# A minibinder for an NlpC/P60 domain

The target is an NlpC/P60 domain-containing protein from Treponema.

Target sequence: MIWKDIRSFFFRLFLVLSAAVLSAAPSPKDSQRIAFVNNALNYLGTPYRYGGRSAKGMDCSGLVCRNGAEVLKLQMPRRSDAIAEYSKRITDEEIQPGDLLFFNTAGGISHVGIYLGAGKFIHSASDGPRTGVIVSSIQESYWKKTYRFAGSIMKPENIFLAESSVPFFSRTTENCPIHPDIRTNAPSAF

Starting binder: SKMEEFIEYREKYLEAIENGDKKFLEYMKKTIEVEDELLEDPTEEERERMKELYEEVKERREKVDHSKLTPESPKDKAEAVILSAVGAKEEENQ

A model of the two together, with the target as the first chain:
């Protein structure tokens, strides 16, 4: 309990960086990343729902697909492994906020999240101590162990779409797509 | 140890913001990364020590003129904007 209060080290970060934010305008491509991340954050607390991509429930690739459509105007593949192939593979050193992190949680690429910076990512989790759209750390043993690679959907041609975006919309919630049991009775690849 | 790394990077962060050192963001990010590792499975002693260290951070940050803390590059400014948004949203969820 007490660590929840101290775990808000982000309060310190937020206070310091608020002064910096007020004094600076981001570049056009950085504005795209900011819009993408900020829109994803509006989905915090969305319940997990297999096959979902709405404010009422989302799976992991549902969050990414919806956020990509809303902010970047992308028609993205629906499954996390297909999103990995769709994205531009990047090295770990190239990862920036708004890039995608791909994980092997159930055999092959089966989970995806949106990188936020400082080792944090937002995703819709189906299992574990917290579920739904949450912020997790790549430094946690489970995510460090299952992480495989990163990809970017921030393409130069998408910059104009992001620049025309207004700041945050009112948002609610969604799901992660690890659910093979319904369709094929095969273990989830997600 | 990770506690020693946490103490070291936390102090570098505090010194950086007190002196207007443009590396403050780098030290803050490293402090967060080490903190996340410690928080996975901290001992009772580590929990209490981190709590004390956070209170010191709070006190020392209150004395800094935050209007003079400007990230060194446009990329660092953008990252600062994003991390600020993350922090604000995490605060709302607590």
């Amino acid at each position: 309990m007490i660590w929840k209060d101290i775990r808000s080290f982000f309060f310190r970060l937020f206070l310091v960086l608020s002064a910096a934010v007020l004094s600076a305008a981001p570049s056009p491509k950085d504005s795209q990343r900011i819009a993408f991340v900020n829109n994803a954050l509006n989905y915090l607390g969305t319940p997990y729902r297999y096959g979902g991509r709405s404010a009422k429930g989302m799976d992991c690739s549902g969050l990414v697909c919806r956020n990509g459509a809303e902010v970047l105007k992308l028609q993205m593949p629906r499954r996390s492994d297909a999103i990995a192939e769709y994205s531009k593979r990047i090295t770990d050193e190239e990862i920036q906020p708004g890039d995608l992190l791909f994980f092997n949680t159930a055999g092959g690429i089966s989970h995806v999240g949106i990188y936020l910076g400082a080792g944090k990512f937002i995703h819709s989790a189906s299992d574990g101590p917290r579920t739904g759209v949450i912020v997790s750390s790549i430094q946690e043993s489970y995510w460090k162990k299952t992480y495989r690679f990163a990809g970017s959907i921030m393409k130069p041609e998408n910059i104009f779409l992001a620049e025309s975006s207004v700041p945050f919309f009112s948002r609610t919630t969604e799901n992660c797509p690890i659910h093979p049991d319904i369709r094929t009775n095969a273990p989830s690849a997600f | 140890s990770k506690m020693e790394e946490f103490i070291e990077y936390r102090e570098k962060y505090l010194e950086a913001i007190e002196n207007g050192d443009k590396k403050f963001l780098e030290y803050m990010k490293k402090t967060i990364e080490v903190e996340d590792e410690l928080l996975e499975d901290p001992t009772e002693e580590e929990r209490e020590r981190m709590k004390e260290l956070y209170e010191e951070v709070k006190e020392r940050r209150e004395k800094v003129d935050h209007s003079k803390l400007t990230p060194e590059s446009p990329k660092d400014k953008a990252e600062a904007v994003i991390l600020s948004a993350v922090g604000a949203k995490e605060e709302e969820n607590q």

Every structure and outcome here is a computed prediction, and no binding was measured.

## The binder's helical face

Do phenylalanine in place of Ile32, asparagine in place of Glu40 and isoleucine in place of Lys51 make a better binder than the starting design?

Result: No, a poorer one is predicted, with no reliable placement on the target. Ile32 originally rests against the target's Ala118, and Glu40 hydrogen-bonds to its Ser141. Shorter, neutral asparagine may not keep those bonds, though no mutation is tested alone. The start remains the working design.

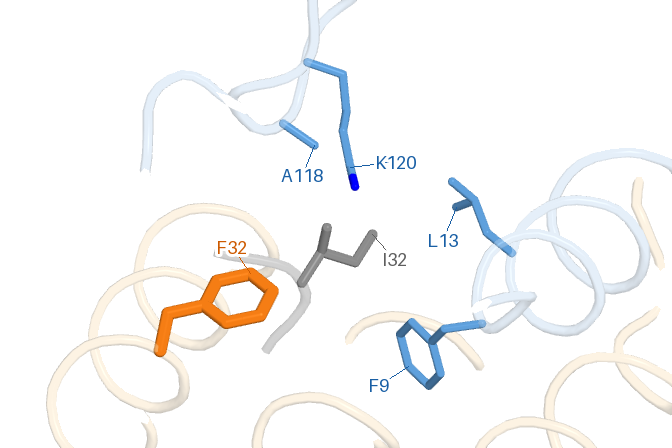
Phenylalanine in place of Ile32, overlaid on the earlier pose near target Phe9 and Ala118, with the old side chain gray, the new orange and the target blue. These views use one predicted model apiece and draw its polar contacts as dashes; the discussion ignores those that don't recur across predictions.

Which way does binding move with leucine in place of Lys58, glycine in place of Leu83 and leucine in place of Ser84?

Result: Sharply downward in the prediction, and the pose is uncertain. Leu83 covers the target's Gly117 and Ala118. Glycine gives up that side chain and may also loosen helix 4.

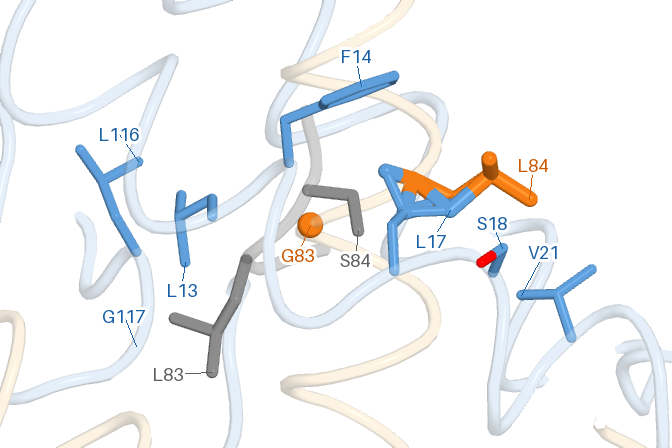
Leucine in place of Ser84 and glycine in place of Leu83, near target Phe14, Leu17 and Gly117.

Would leucine in place of each of Glu35, Glu91 and Asn93, with valine in place of Ser84, disrupt binding?

Result: Yes, severely, says the model, which cannot settle on a complex. Glu35 lies against the target's Phe9, while the other three only graze the target. Adding hydrophobic groups near hydrophobic residues is apparently not enough.

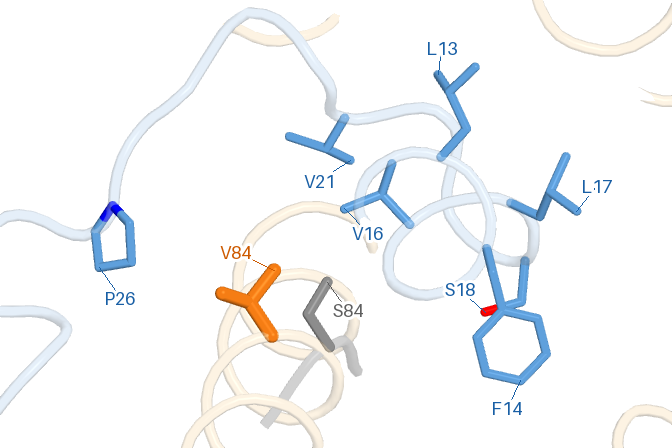
Valine in place of Ser84, near target Phe14, Leu17 and Ser18.

Is the binder better with aspartate in place of Glu37, proline in place of Lys58 and isoleucine in place of Ala80?

Result: No, it is predicted to be far poorer, with no dependable pose. Glu37 forms a salt bridge with the target's Lys144, which shorter aspartate may not reach. Proline could also break helix 3.

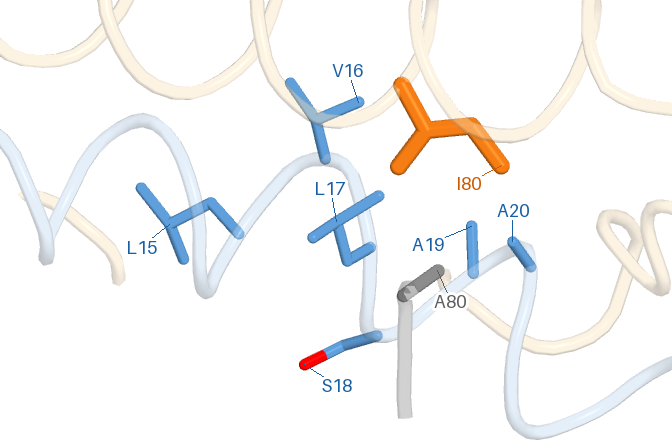
Isoleucine in place of Ala80, overlaid on the earlier pose near target Leu17 and Ser18.

How does binding shift with glutamine in place of Val57, tryptophan in place of Ile82 and phenylalanine in place of Lys89?

Result: Predicted binding falls steeply, and docking is uncertain. Ile82 nestles among the target's Ile34, Val37 and Pro97, where tryptophan may be too large. Phenylalanine cannot make the hydrogen bond from Lys89 to the target's Asn42.

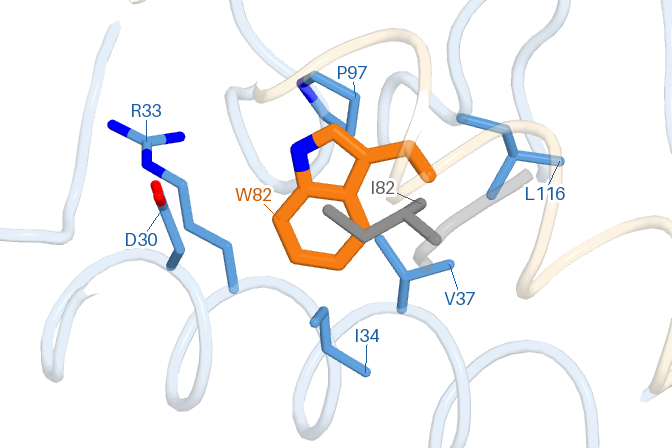
Tryptophan in place of Ile82, near target Ile34, Val37 and Pro97.

## Helix 4 and the surrounding positions

Would tryptophan in place of Val86 interfere with binding?

Result: No, it enhances predicted binding. Valine meets the target's Leu41 and Leu116; tryptophan keeps both and reaches Lys120 and Val135. Its broad ring probably covers hydrophobic surface that valine leaves open. Elsewhere, binder Ser84 gains a hydrogen bond to the backbone of target Leu15, while binder Lys77 and Glu90 lose contacts. This becomes the working design.

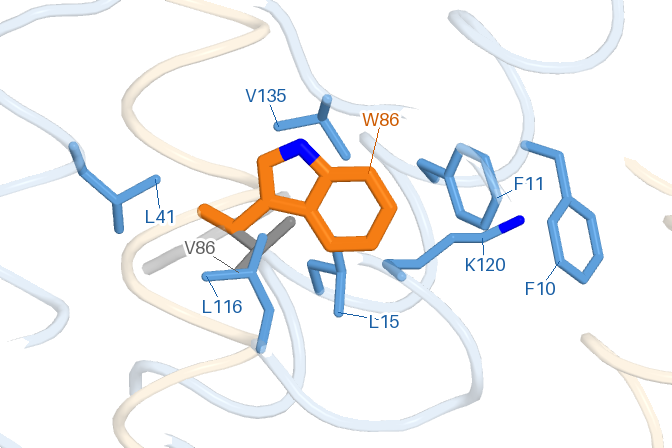
Tryptophan in place of Val86, near target Leu41, Leu116, Lys120 and Val135.

Do aspartate in place of Glu40, asparagine in place of Trp86, phenylalanine in place of Ala88 and isoleucine in place of Glu91 improve on the working design?

Result: No, the model rates this far poorer and finds no convincing pose. Small, polar asparagine is unlikely to replace the ring's hydrophobic contacts, and aspartate may fall short of the target's Ser141.

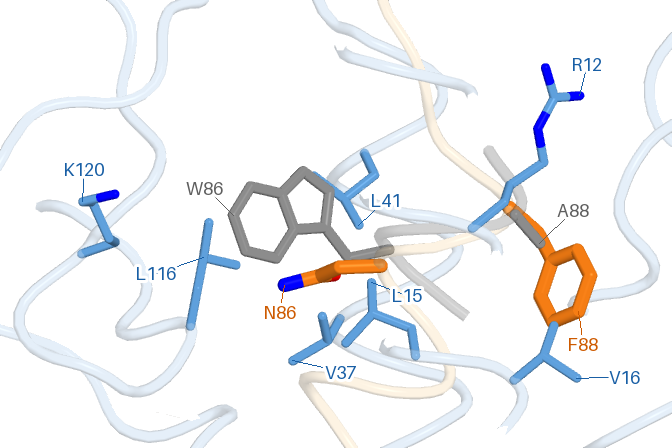
Asparagine in place of Trp86 and phenylalanine in place of Ala88, near target Leu15, Leu41 and Leu116.

Where does binding go with leucine in place of Ile17, tyrosine in place of Phe24, leucine in place of His66 and methionine in place of Leu83?

Result: Far down, by prediction, with the placement unresolved. Only Leu83 has firm target contacts, at Gly117 and Ala118. Flexible methionine may fit there less well, but the contacts hardly explain so large a loss.

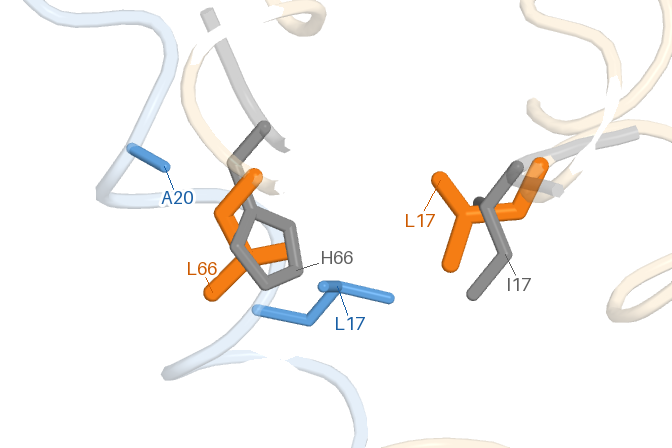
Leucine in place of His66 and of Ile17, overlaid on the earlier pose near target Leu17 and Ala20.

Would binding suffer from methionine in place of Ile32, valine in place of Glu35, glutamate in place of Tyr54 and valine in place of His66?

Result: Yes, the computed loss is large, and no trustworthy complex emerges. Ile32 touches the target's Ala118, and Tyr54 skims its Phe9, Phe10 and Leu13. A charge beside those oily residues may be unfavorable.

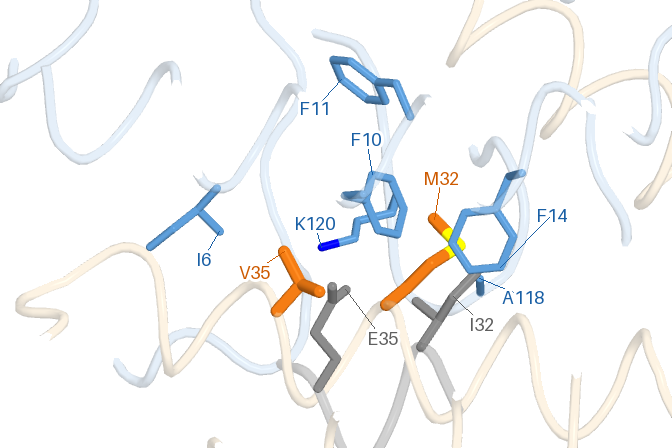
Methionine in place of Ile32 and valine in place of Glu35, near target Phe10, Phe11 and Ala118.

## Helix 3, the loop and helix 4

Is the design better with leucine in place of Glu55, alanine in place of Arg61, tryptophan in place of Thr70 and tyrosine in place of Glu91?

Result: No, it is predicted to bind less well. Trp70 firms up a faint contact with the target's Val21, and Tyr91 newly meets its Leu15. However, the binder shifts and Ser84 loses its hydrogen bond. New contacts do not guarantee a better fit overall.

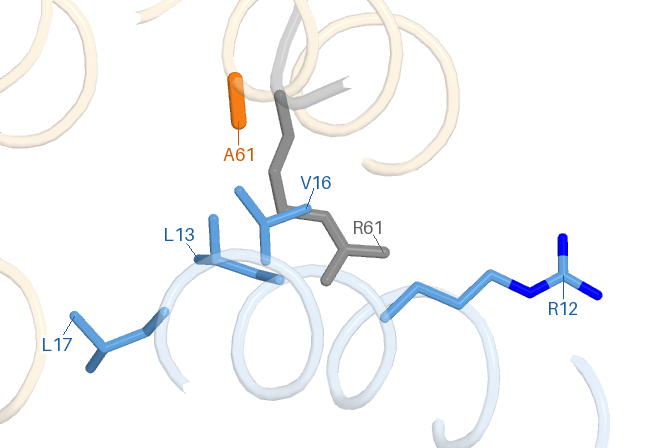
Alanine in place of Arg61, near target Arg12, Leu13 and Val16.

Does binding rise or fall with leucine in place of Lys58, lysine in place of His66, glutamate in place of Thr70 and valine in place of Trp86?

Result: It falls in the model. Lys66 reaches the target's Val16, but valine surrenders the contacts with its Lys120 and Val135. The pose moves, and binder Glu79 and Ser84 lose hydrogen bonds to the target's backbone. This fits the earlier benefit of tryptophan, although other mutations may contribute.

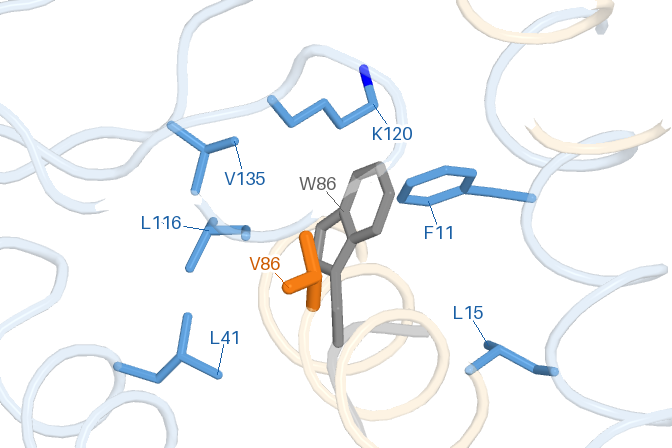
Valine in place of Trp86, near target Leu41, Leu116, Lys120 and Val135.

Would lysine in place of Glu33, with leucine in place of both Lys77 and Ala78, disrupt binding?

Result: No, predicted binding improves. Lys33 lies along the target's Ala118 and Gln139, where glutamate only brushed Gln139. Leu77 settles against the target's Ala24, and Leu78 adds its Pro97 to existing contacts with Asp30 and Ile34. The leucines plausibly bury more hydrophobic surface, but the pose also shifts and credit cannot be divided. All three mutations enter the working design.

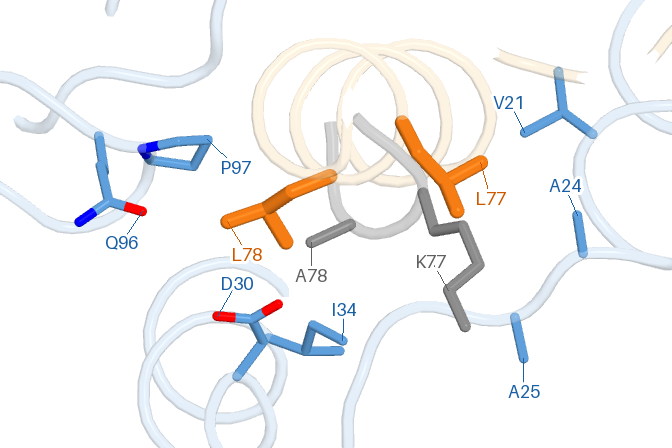
Leucine in place of Ala78 and of Lys77, near target Ala24, Asp30, Ile34 and Pro97.

Do glutamate in place of Arg61, isoleucine in place of Val81, glutamine in place of Ser84 and isoleucine in place of Ala85 give a better binder?

Result: Yes, a better one is predicted, and all four are kept. The contacts offer little explanation: each new side chain touches the target only lightly, and firmer contacts with its Val16 and Pro26 fade. Binder Lys89 does gain contact with target Leu41, and Glu61 may help by removing a positive charge near target Arg12.

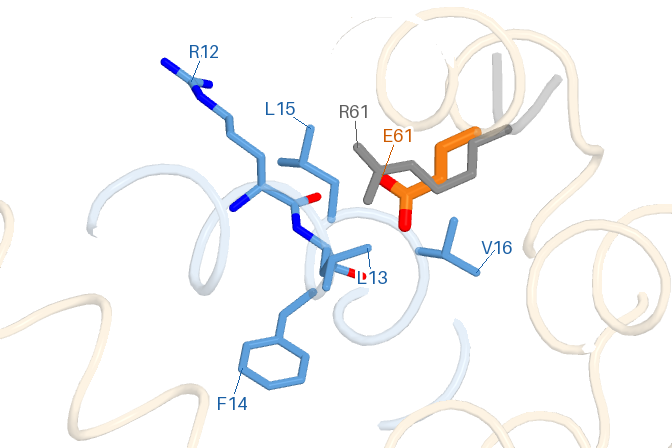
Glutamate in place of Arg61, near target Arg12, Leu13 and Val16.

## Helix 2 and the polar contacts

In which direction does isoleucine in place of Leu25 move binding?

Result: Downward, according to the prediction, so leucine stays. Neither residue contacts the target steadily, yet the pose shifts. The effect is probably indirect, with beta-branched isoleucine perhaps altering how helix 2 sits within the binder.

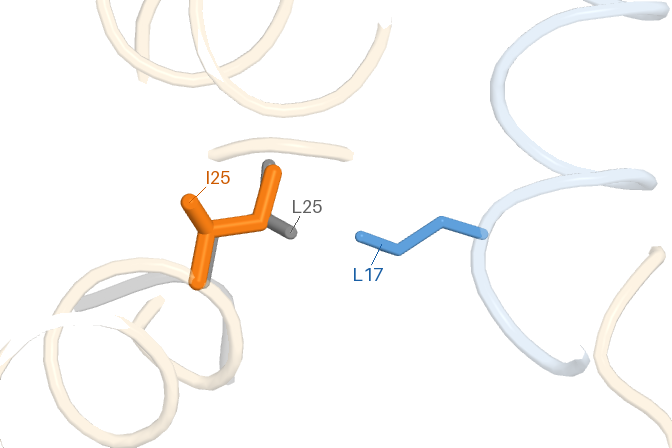
Isoleucine in place of Leu25, near target Leu17.

Would arginine in place of Glu35, phenylalanine in place of Pro42, glutamate in place of Ile81 and leucine in place of Glu90 harm binding?

Result: Yes, heavily, in the model. Arg35 keeps contact with the target's Phe10 and hydrogen-bonds to its backbone, and Phe42 reaches the target's Ile6. But Arg35 also approaches the target's Lys120, likely causing repulsion, while Glu81 puts a charge beside its Ile34. The pose shifts, and binder Lys29 and Lys33 leave target Ala118.

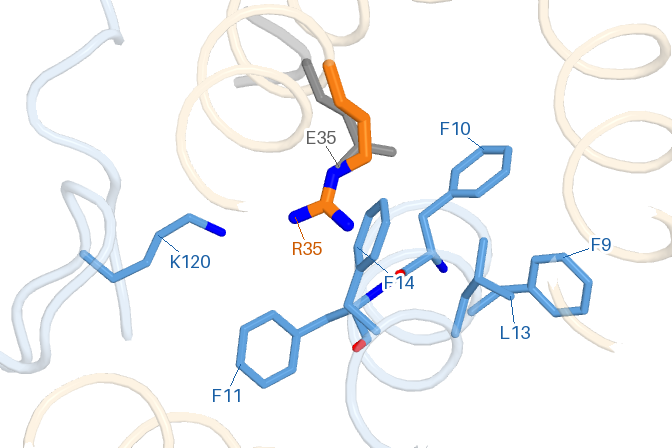
Arginine in place of Glu35, near target Phe10 and Lys120.

Is the binder better with just aspartate in place of Glu37?

Result: No, it is predicted to be far poorer. Glutamate touches the target's Gln139 and pairs with its Lys144; aspartate does neither. The binder shifts, and its Ile32 and Lys33 lose target Ala118. The charge is unchanged, so reach appears to matter, which may also help explain the earlier design carrying this mutation.

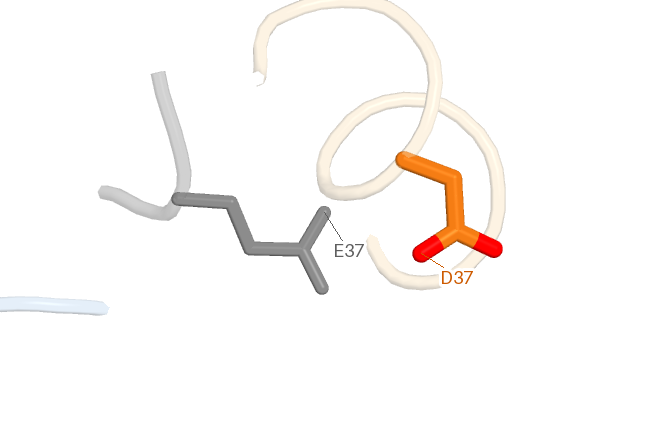
Aspartate in place of Glu37, with the old binder overlaid on the new pose and no target residue close enough to draw.

What happens to binding with glutamine in place of Ile17, tyrosine in place of Glu79 and leucine in place of Lys89?

Result: It drops steeply in the prediction, leaving no credible pose. Glu79 hydrogen-bonds to the backbone of the target's Ala118, where bulky tyrosine may not fit. Leucine cannot reproduce the bonds from Lys89 to the target's Asn38 and Asn42.

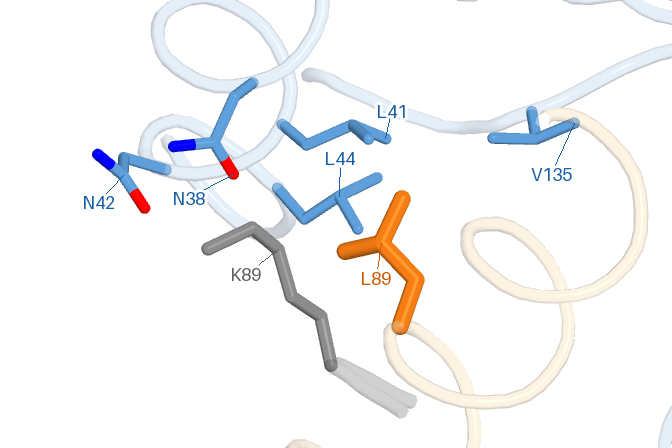
Leucine in place of Lys89, overlaid on the earlier pose near target Asn38, Leu41 and Asn42.

## The whole interface

The best design carries Lys33, Glu61, Leu77, Leu78, Ile81, Gln84, Ile85 and Trp86. It is predicted to bind far better than the start, with a confidently modelled interface.

Final binder: SKMEEFIEYREKYLEAIENGDKKFLEYMKKTIKVEDELLEDPTEEERERMKELYEEVKEREEKVDHSKLTPESPKDLLEAIILQIWGAKEEENQ

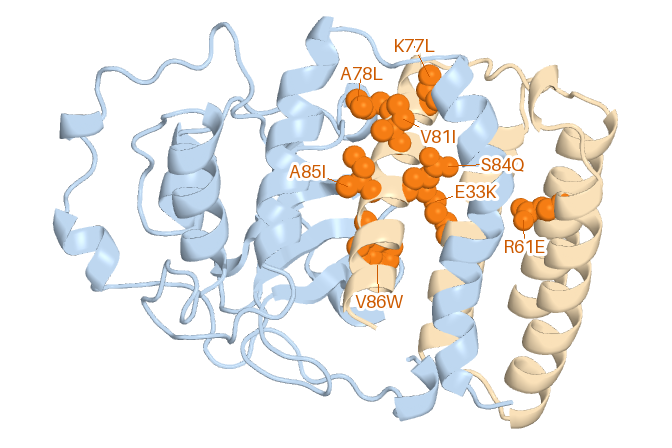
The final complex, with the target pale blue, the binder pale orange and the side chains that differ from the start as orange spheres.

The predictions favor a hydrophobic face on the binder's helix 4. The clearest preference is for a large aromatic at position 86, against the target's Phe11, Leu41, Lys120 and Val135. Aliphatic side chains at 77, 78, 82 and 83 cover the target's Ala24, Ile34, Val37, Pro97 and Gly117, though support for these comes from combined mutations.

They also favor polar side chains with enough reach, above all binder Glu37 for target Lys144. The final model pairs binder Asp36 with target Lys120, Glu40 with Ser141, Glu79 with the Ala118 backbone, and Lys89 with Asn38 and Asn42.

The predictions argue against shortening the binder's Glu37 or replacing its Leu25 with isoleucine. Less certainly, they discourage shrinking Trp86, enlarging Ile82, placing positive charge near the target's Lys120, and trading hydrogen-bonding side chains for hydrophobic ones.